# Shaping a minibinder against a Pseudomonas DRBM domain-containing protein

The surface this binder covers is formed mostly by helices of the target, a DRBM domain-containing protein from Pseudomonas. The binder has 67 residues in three helices, with an interface loop between the second and third. All structures and binding outcomes here come from computation, and none has been measured.

Target sequence: MRHSSTTTAAYLQKILSYDRLKKRAVAKAATKDEIETLEREGYSLGWQDGLMMRECAPPFSVHSVQGRKYLAGYKAGKLHREFLNARGMRHVSRSVEKTSSGWHWIVLVEGQLAASGCEKTRKQAEGVAESTAIDKAFSPLI

Starting binder: MSKKKEKEYIEETAKTFKKMLDKADEEKKEDIADALGGSIEYNFEGISKKVAKKIIKKIIELMEKDA

Backbone model:
């Protein structure tokens, strides 16, 4: 690192710019939990754009925590679309939410509601949703 | 829904990623590895962290059989 023989002015400028932005982002975020939240936000947005084969358009500075994680997520999302195509699978997502009647879960297939239910505990709802998601990923479209 | 269906999902997913790795040039191999690491770190849609780790372990196992 400190003795890189390939370092040029442009490379050094990128290193200094990245380090300065990272230090400012940490100071603004105030805590580790806030940084992790920003990282997850950026990665998730990039993942969705890549999965849906949208244009790579980070809504953050590419030098911010969210912007860097957006770019990483975008690559991963495109690779996941490639994986789904190779398997002949559809994209499936799931979520679980506390309601007045218990733990409500849903499963979406390519963004469309495909199944839902309610369980007594969060763990039960997450387990049923995961099993359902796996089943739906291989089901033909109706 | 069962451990049987989860095991089948893990095996078929690992085989598919192994095929993608076998076709990939070195740059794309790194991108695939980073994407698998991201799934463990961020628990993104479609797989839990536990399942993602099992998939990665199975991919490594398949790669060792080729060696």
């Amino acid at each position: 690192m400190r003795h890189s023989s390939t370092t040029t002015a442009a490379y050094l400028q990128k290193i200094l710019s990245y380090d300065r932005l990272k230090k400012r982002a940490v100071a603004k975020a105030a805590t580790k939990d806030e940084i992790e939240t920003l990282e997850r936000e950026g990665y998730s947005l990039g993942w969705q754009d890549g999965l849906m084969m949208r244009e790579c358009a980070p809504p953050f500075s590419v030098h911010s925590v969210q912007g860097r994680k957006y770019l990483a997520g975008y690559k991963a999302g495109k690779l996941h679309r490639e994986f789904l195509n190779a398997r002949g699978m559809r994209h499936v997502s799931r979520s679980v939410e506390k309601t007045s009647s218990g733990w409500h879960w849903i499963v979406l297939v390519e963004g469309q509601l495909a199944a839902s239910g309610c369980e007594k505990t969060r763990k039960q709802a997450e387990g049923v949703a995961e099993s359902t998601a796996i089943d739906k990923a291989f089901s033909p479209l109706i | 829904m069962s451990k049987k269906k989860e095991k089948e999902y893990i095996e078929e997913t690992a085989k598919t990623f192994k095929k993608m790795l076998d076709k990939a040039d070195e740059e794309k191999k790194e991108d695939i590895a980073d994407a698998l690491g991201g799934s463990i770190e961020y628990n993104f849609e479609g797989i839990s962290k536990k399942v993602a780790k099992k998939i990665i372990k199975k991919i490594i196992e398949l790669m060792e059989k080729d060696a």

Each variant is made from the running best, initially the starting binder, and compared with it. Substitutions are always in the binder.

## The loop and the first two helices

What follows from changing Glu41 to Lys in helix 2, with Phe44 to Asp and Ser48 to Asn in the loop?

The trio is predicted to strengthen binding and becomes the running best. Position 44 gives up its packing against target Tyr43 and Trp47, but Asn48 hydrogen-bonds to target Arg94. Binder Ile47 also meets target Glu130, and binder Lys49 pairs with target Asp19, gains that may outweigh the lost ring.

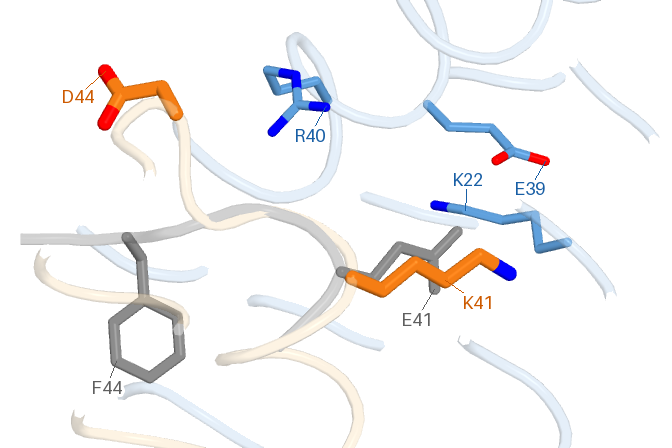
Glu41 to Lys and Phe44 to Asp near target Lys22, Glu39 and Arg40, with old side chains gray, new ones orange and target residues blue. Here and below, any dashes link polar atoms that lie close in one sampled model; the text counts only contacts that most of the models share.

How do Glu12 to Asp and Phe17 to Lys fare in helix 1?

They are predicted to improve binding, and both are carried forward. Asp12 turns a packing contact with target Arg87 into a salt bridge, while Lys17 lies against target Phe83 as the ring did. Binder Lys41 also pairs with target Glu39, so better charge matching may contribute.

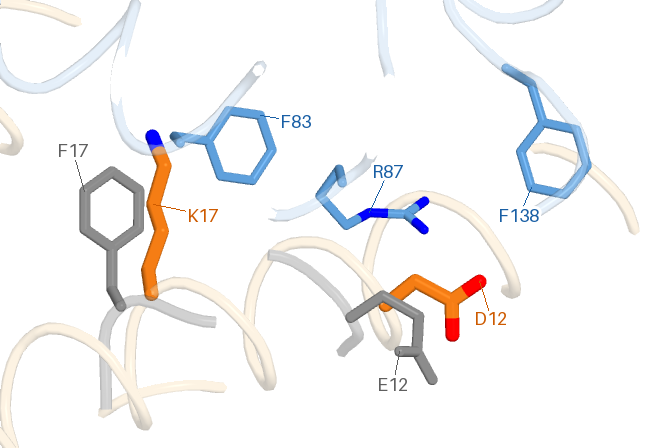
Glu12 to Asp and Phe17 to Lys beside target Phe83 and Arg87.

What if two acids become amides, Glu26 to Gln in helix 2 and Glu45 to Gln in the loop?

This is predicted to weaken binding greatly, and the running best stands. Gln26 reaches target Arg2, and Gln45 adds target Trp47 to its contact with His80, but binder Asp44 loses its hydrogen bond to target Ser44. The missing charges may matter.

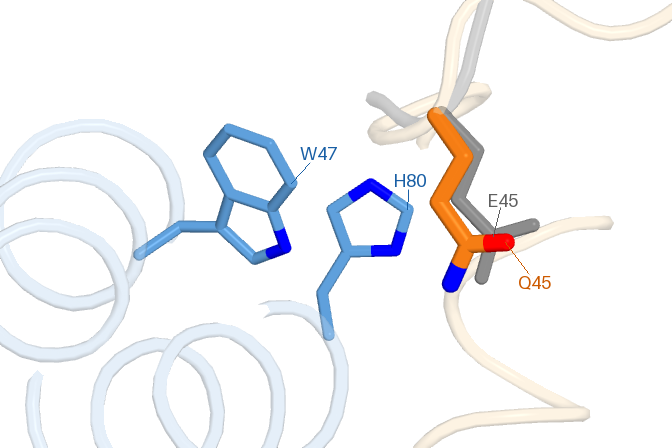
Glu45 to Gln beside target Trp47 and His80.

And shorter acids, Glu8 to Asp in helix 1 and Glu45 to Asp in the loop?

Predicted binding is about the same, so neither is kept. Position 8 stays clear of the target, while position 45 trades target His80 for Trp47.

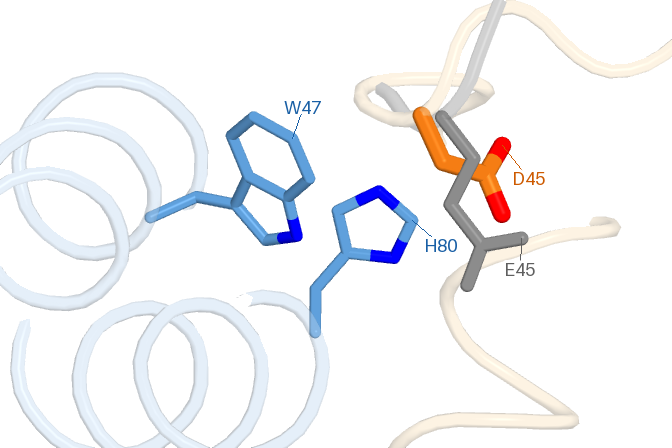
Glu45 to Asp with target Trp47 and His80.

What comes of Tyr9 to Val and Asp12 to Glu in helix 1, plus Asn43 to Asp in the loop?

The set is predicted to impair binding severely and is dropped. Beforehand, Tyr9 grazes target Met89, Asp12 pairs with target Arg87, and Asn43 has no stable partner. The variant cannot be placed reliably, leaving the cause unresolved.

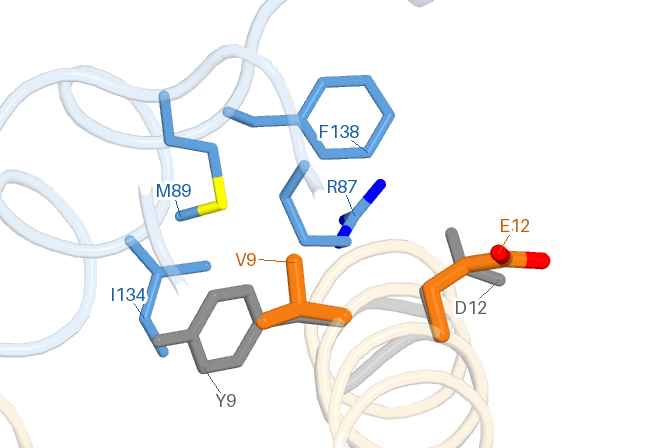
Asp12 to Glu and Tyr9 to Val near target Arg87, Met89 and Phe138.

How does the loop respond to Asn43 to Leu and Asn48 to Ser?

Predicted binding hardly moves, and the running best remains. Leu43 settles against target Tyr43 and Trp47, and Ser48 swaps a glancing contact with target Arg94 for hydrogen bonds to Glu130. The binder shifts, however, and its Lys41 loses the salt bridge to target Glu39, perhaps cancelling the gains.

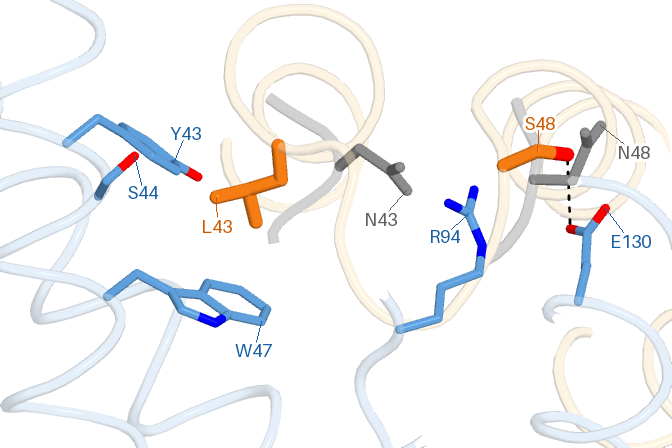
Asn48 to Ser and Asn43 to Leu among target Tyr43, Trp47, Arg94 and Glu130.

## Helix 2 and its neighbours

What about Glu8 to Asp in helix 1 with Glu26 to Ile in helix 2?

The pair is predicted to leave binding much as it is and is set aside. Neither position holds a steady contact before or after, although binder Tyr9 gains one with target Phe138.

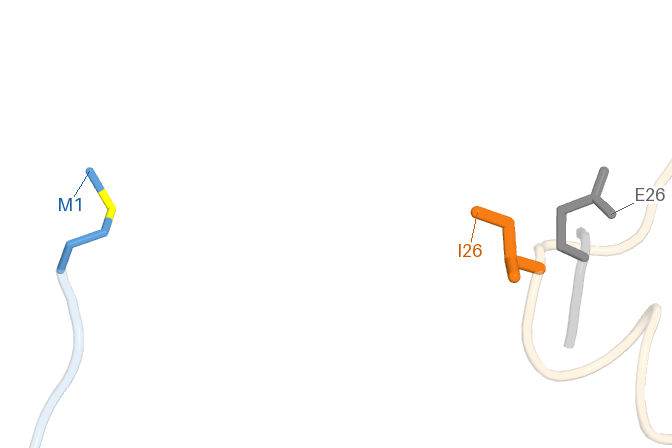
Glu26 to Ile with target Met1.

What happens with Gly38 to Glu in helix 2 and Tyr42 to Glu in the loop?

They are predicted to weaken binding sharply and are discarded, with no dependable bound structure. In the running best, Gly38 lies close to target Tyr43, and Tyr42 rests on target Glu39, Arg40 and Tyr43. Glutamate at 42 removes a broad ring and may repel target Glu39.

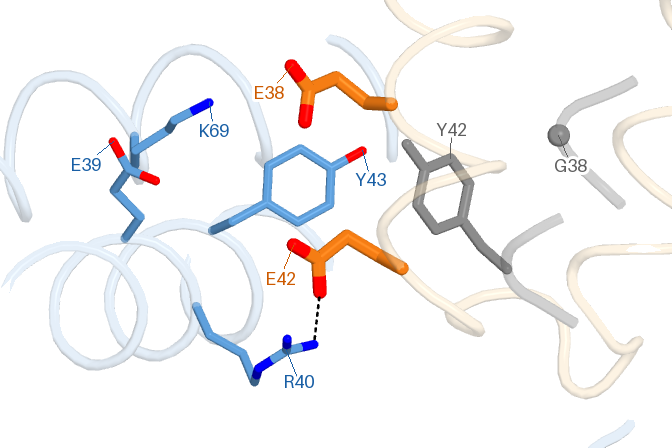
Tyr42 to Glu and Gly38 to Glu near target Glu39, Arg40 and Tyr43.

What if Tyr42 to Glu comes with Glu30 to Arg in helix 2?

This too is predicted to impair binding greatly and is dropped. Glu30 has no stable contact to lose, and the variant's placement is again uncertain. The shared loss of Tyr42 is the likeliest cause, though it is never tested alone.

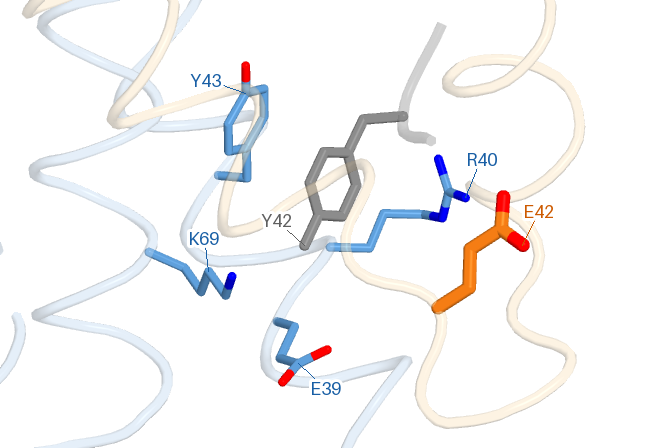
Tyr42 to Glu beside target Glu39, Arg40, Tyr43 and Lys69.

How does helix 1 take Glu8 to Leu and Met20 to His?

Binding is predicted to weaken greatly, so neither stays. Glu8 has no steady partner, whereas Met20 lies against target Glu82 and Phe83. A more polar histidine may suit that patch poorly, but there is no trustworthy complex to confirm it.

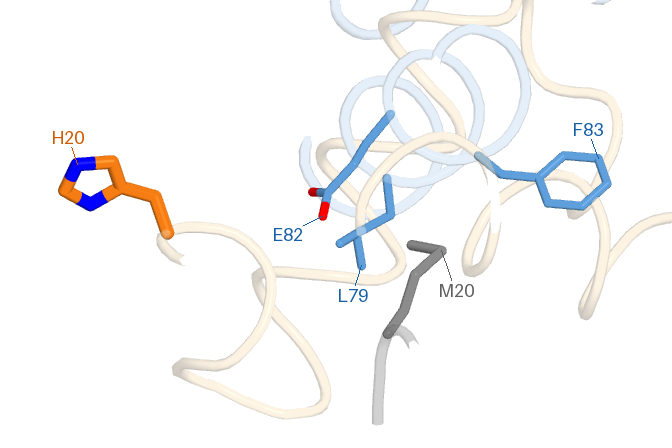
Met20 to His near target Leu79, Glu82 and Phe83.

What do two aromatics in helix 2 do, Lys28 to Tyr and Glu30 to Trp?

They are predicted to impair binding and are not retained. Tyr28 touches target Leu79, and Trp30 newly reaches target Thr7 and Tyr11. Yet the salt bridge from Lys28 to target Glu82 becomes a hydrogen bond, suggesting that the extra packing does not repay the lost charge pair.

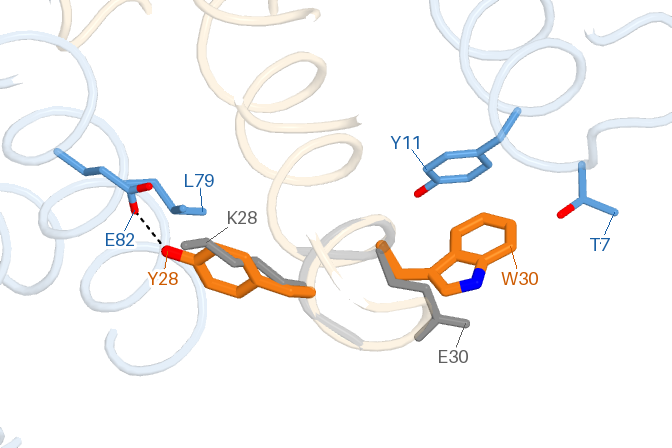
Lys28 to Tyr and Glu30 to Trp with target Thr7, Tyr11, Leu79 and Glu82.

What results from Ala35 to Lys in helix 2 and Gly46 to Arg in the loop?

The variant is predicted to weaken binding drastically and is discarded. Ala35 originally sits against target Ala76, and the Gly46 backbone hydrogen-bonds to target Arg94. Long side chains could crowd either site, though the new arrangement is uncertain.

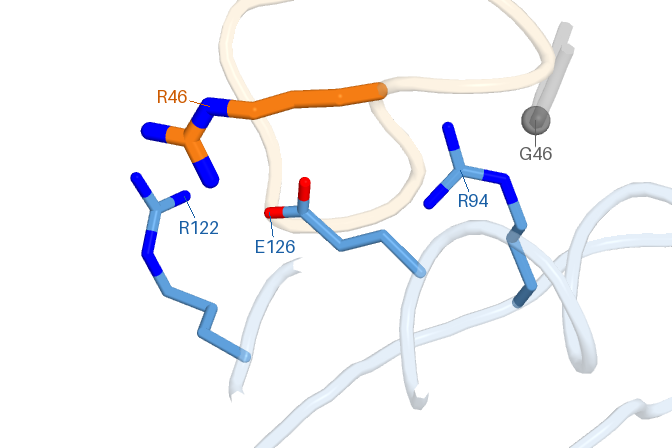
Gly46 to Arg near target Arg94, Arg122 and Glu126.

And Ala35 to Lys alongside Met1 to Val at the N-terminus and Lys29 to Ser in helix 2?

These are also predicted to impair binding severely, leaving the running best in place. Binder Met1 originally touches target Ser131 and Ile134, while Lys29 has no steady partner. No reliable complex emerges, but the recurrence of Lys35 suggests there is little room opposite target Ala76.

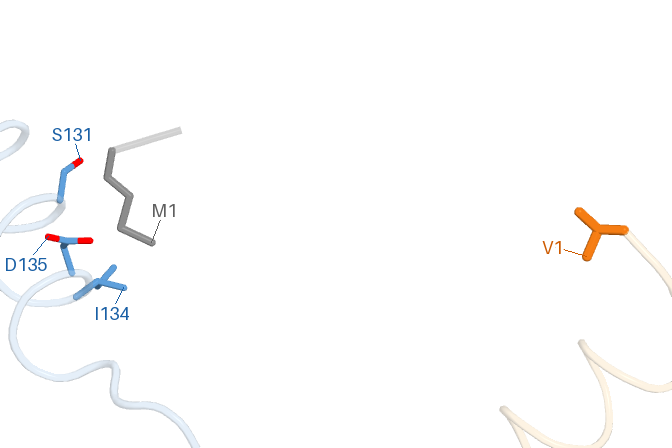
Met1 to Val beside target Ser131, Ile134 and Asp135.

## The loop and the surrounding helices

Where do Lys41 to Gln in helix 2, Asp44 to Pro in the loop and Val51 to Ile in helix 3 lead?

Predicted binding stays about level, and none is adopted. Gln41 sheds both a salt bridge to target Glu39 and a possible repulsion from target Lys69, which may balance. Pro44 still meets target Tyr43 and Trp47 but loses the hydrogen bond to Ser44. Ile51 only brushes target Glu130 and Ile134.

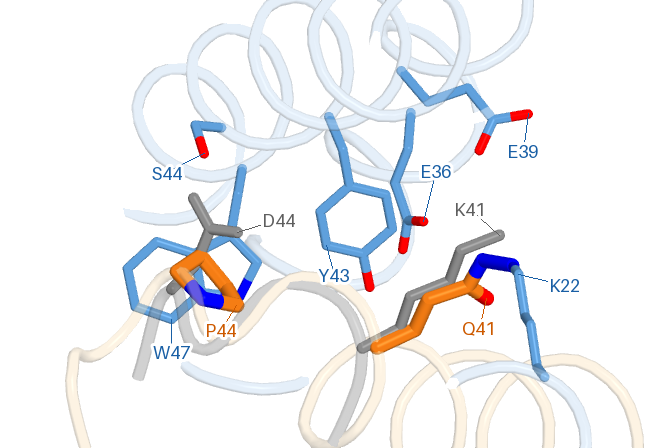
Asp44 to Pro and Lys41 to Gln among target Glu39, Tyr43, Ser44 and Trp47.

What does Glu6 to Ile in helix 1 do alongside Asn48 to Ser in the loop?

Together they are predicted to strengthen binding, giving a new running best. Previously unengaged position 6 now makes a hydrophobic contact with target Ile134, Ser48 hydrogen-bonds to target Glu130, and binder Tyr9 nestles against target Met89 and Phe138. Ser48 brings no net gain when paired with Leu43, so Ile6 may matter, though neither substitution is isolated.

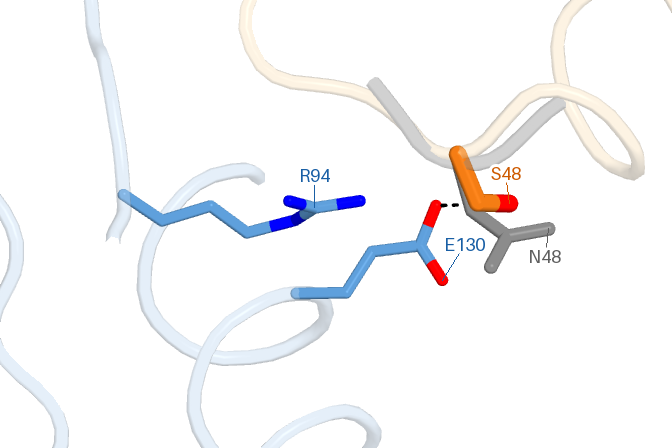
Asn48 to Ser with target Arg94 and Glu130.

What about Met20 to Phe in helix 1, Ser48 to Arg in the loop, and Val51 to Thr and Lys65 to Glu in helix 3?

The combination is predicted to improve binding, and all four are kept. Phe20 retains target Glu82 and Phe83 and extends to Ala86. Arg48 lies along target Glu126 and forms a salt bridge with Glu130, while Thr51 gives that same glutamate a hydrogen bond that valine's side chain cannot. Position 65 stays uninvolved. These gains may outweigh the lost salt bridge between binder Asp12 and target Arg87.

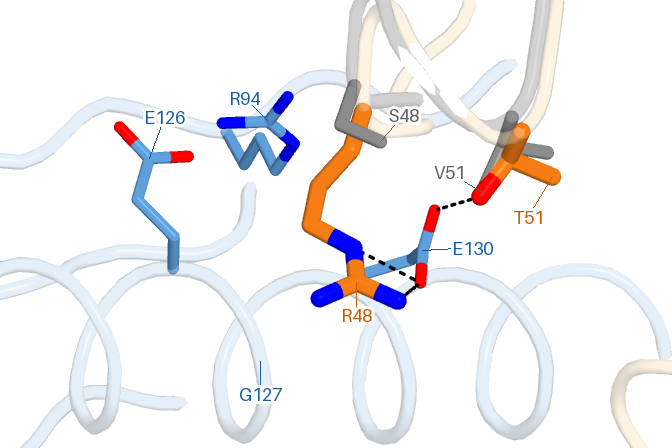
Ser48 to Arg and Val51 to Thr near target Glu126 and Glu130.

How do Ile10 to Val in helix 1 and Asn43 to Pro in the loop fare?

They are predicted to strengthen binding and join the running best. Neither position contacts the target steadily before or after, so direct contacts do not explain it. Proline may stiffen the loop, where binder Asp44 gains a hydrogen bond to target Trp47. Binder Lys5 also reaches target Ile134.

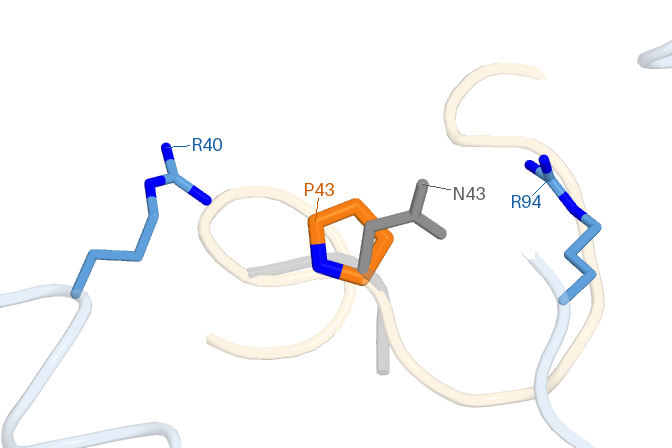
Asn43 to Pro with target Arg40 and Arg94.

What follows from Asp44 to Asn and Glu45 to Arg, side by side in the loop?

The pair is predicted to weaken binding, and the running best stands. Asp44 hydrogen-bonds to target Trp47 and His91, whereas Asn44 holds no lasting contact. Arg45 stays against target Trp47 and hydrogen-bonds to target Tyr43, but leaves target His80. The lost contacts may outweigh the new bond, though the effects of the two substitutions cannot be separated.

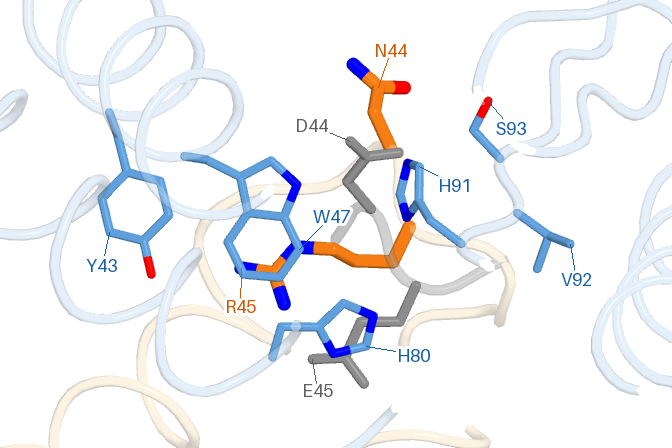
Glu45 to Arg and Asp44 to Asn among target Tyr43, Trp47, His80 and His91.

## The whole interface

The variant that adds Val10 and Pro43 is the best overall, with a confidently modelled interface and far better predicted binding than the start. It carries Ile6, Val10, Asp12, Lys17, Phe20, Lys41, Pro43, Asp44, Arg48, Thr51 and Glu65.

Final binder: MSKKKIKEYVEDTAKTKKKFLDKADEEKKEDIADALGGSIKYPDEGIRKKTAKKIIKKIIELMEEDA

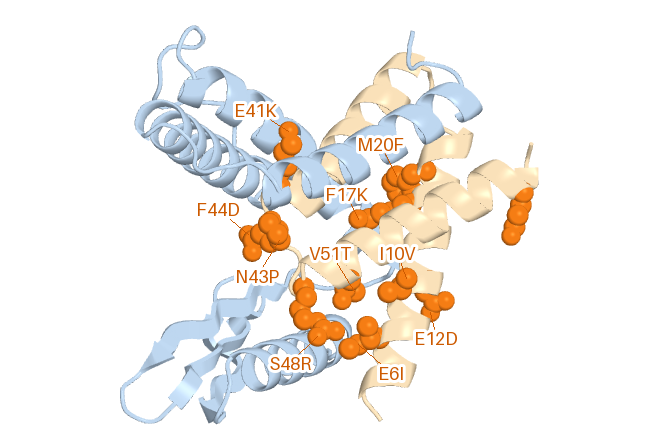
The final complex, with the target pale blue, the binder pale orange and side chains that differ from the start as orange spheres.

The predictions favor hydrophobic or aromatic side chains along binder helix 1: isoleucine at 6, Tyr9 against target Met89, Ile134 and Phe138, and Phe20 against target Phe83 and Ala86. Opposite the target's acids, they favor positive charges and hydrogen-bond donors: binder Lys28 for Glu82, Lys49 for Asp19, and Arg48 and Thr51 for Glu130.

In the binder's loop, they favor Tyr42 against target Arg40 and Tyr43, proline at 43, acids at 44 and 45 beside target Trp47, and Gly46, whose backbone bonds to target Val92 and Arg94. They disfavor variants with an acid at 42, histidine at 20, tyrosine at 28, glutamine or arginine at 45, or long, charged side chains at 35 and 46.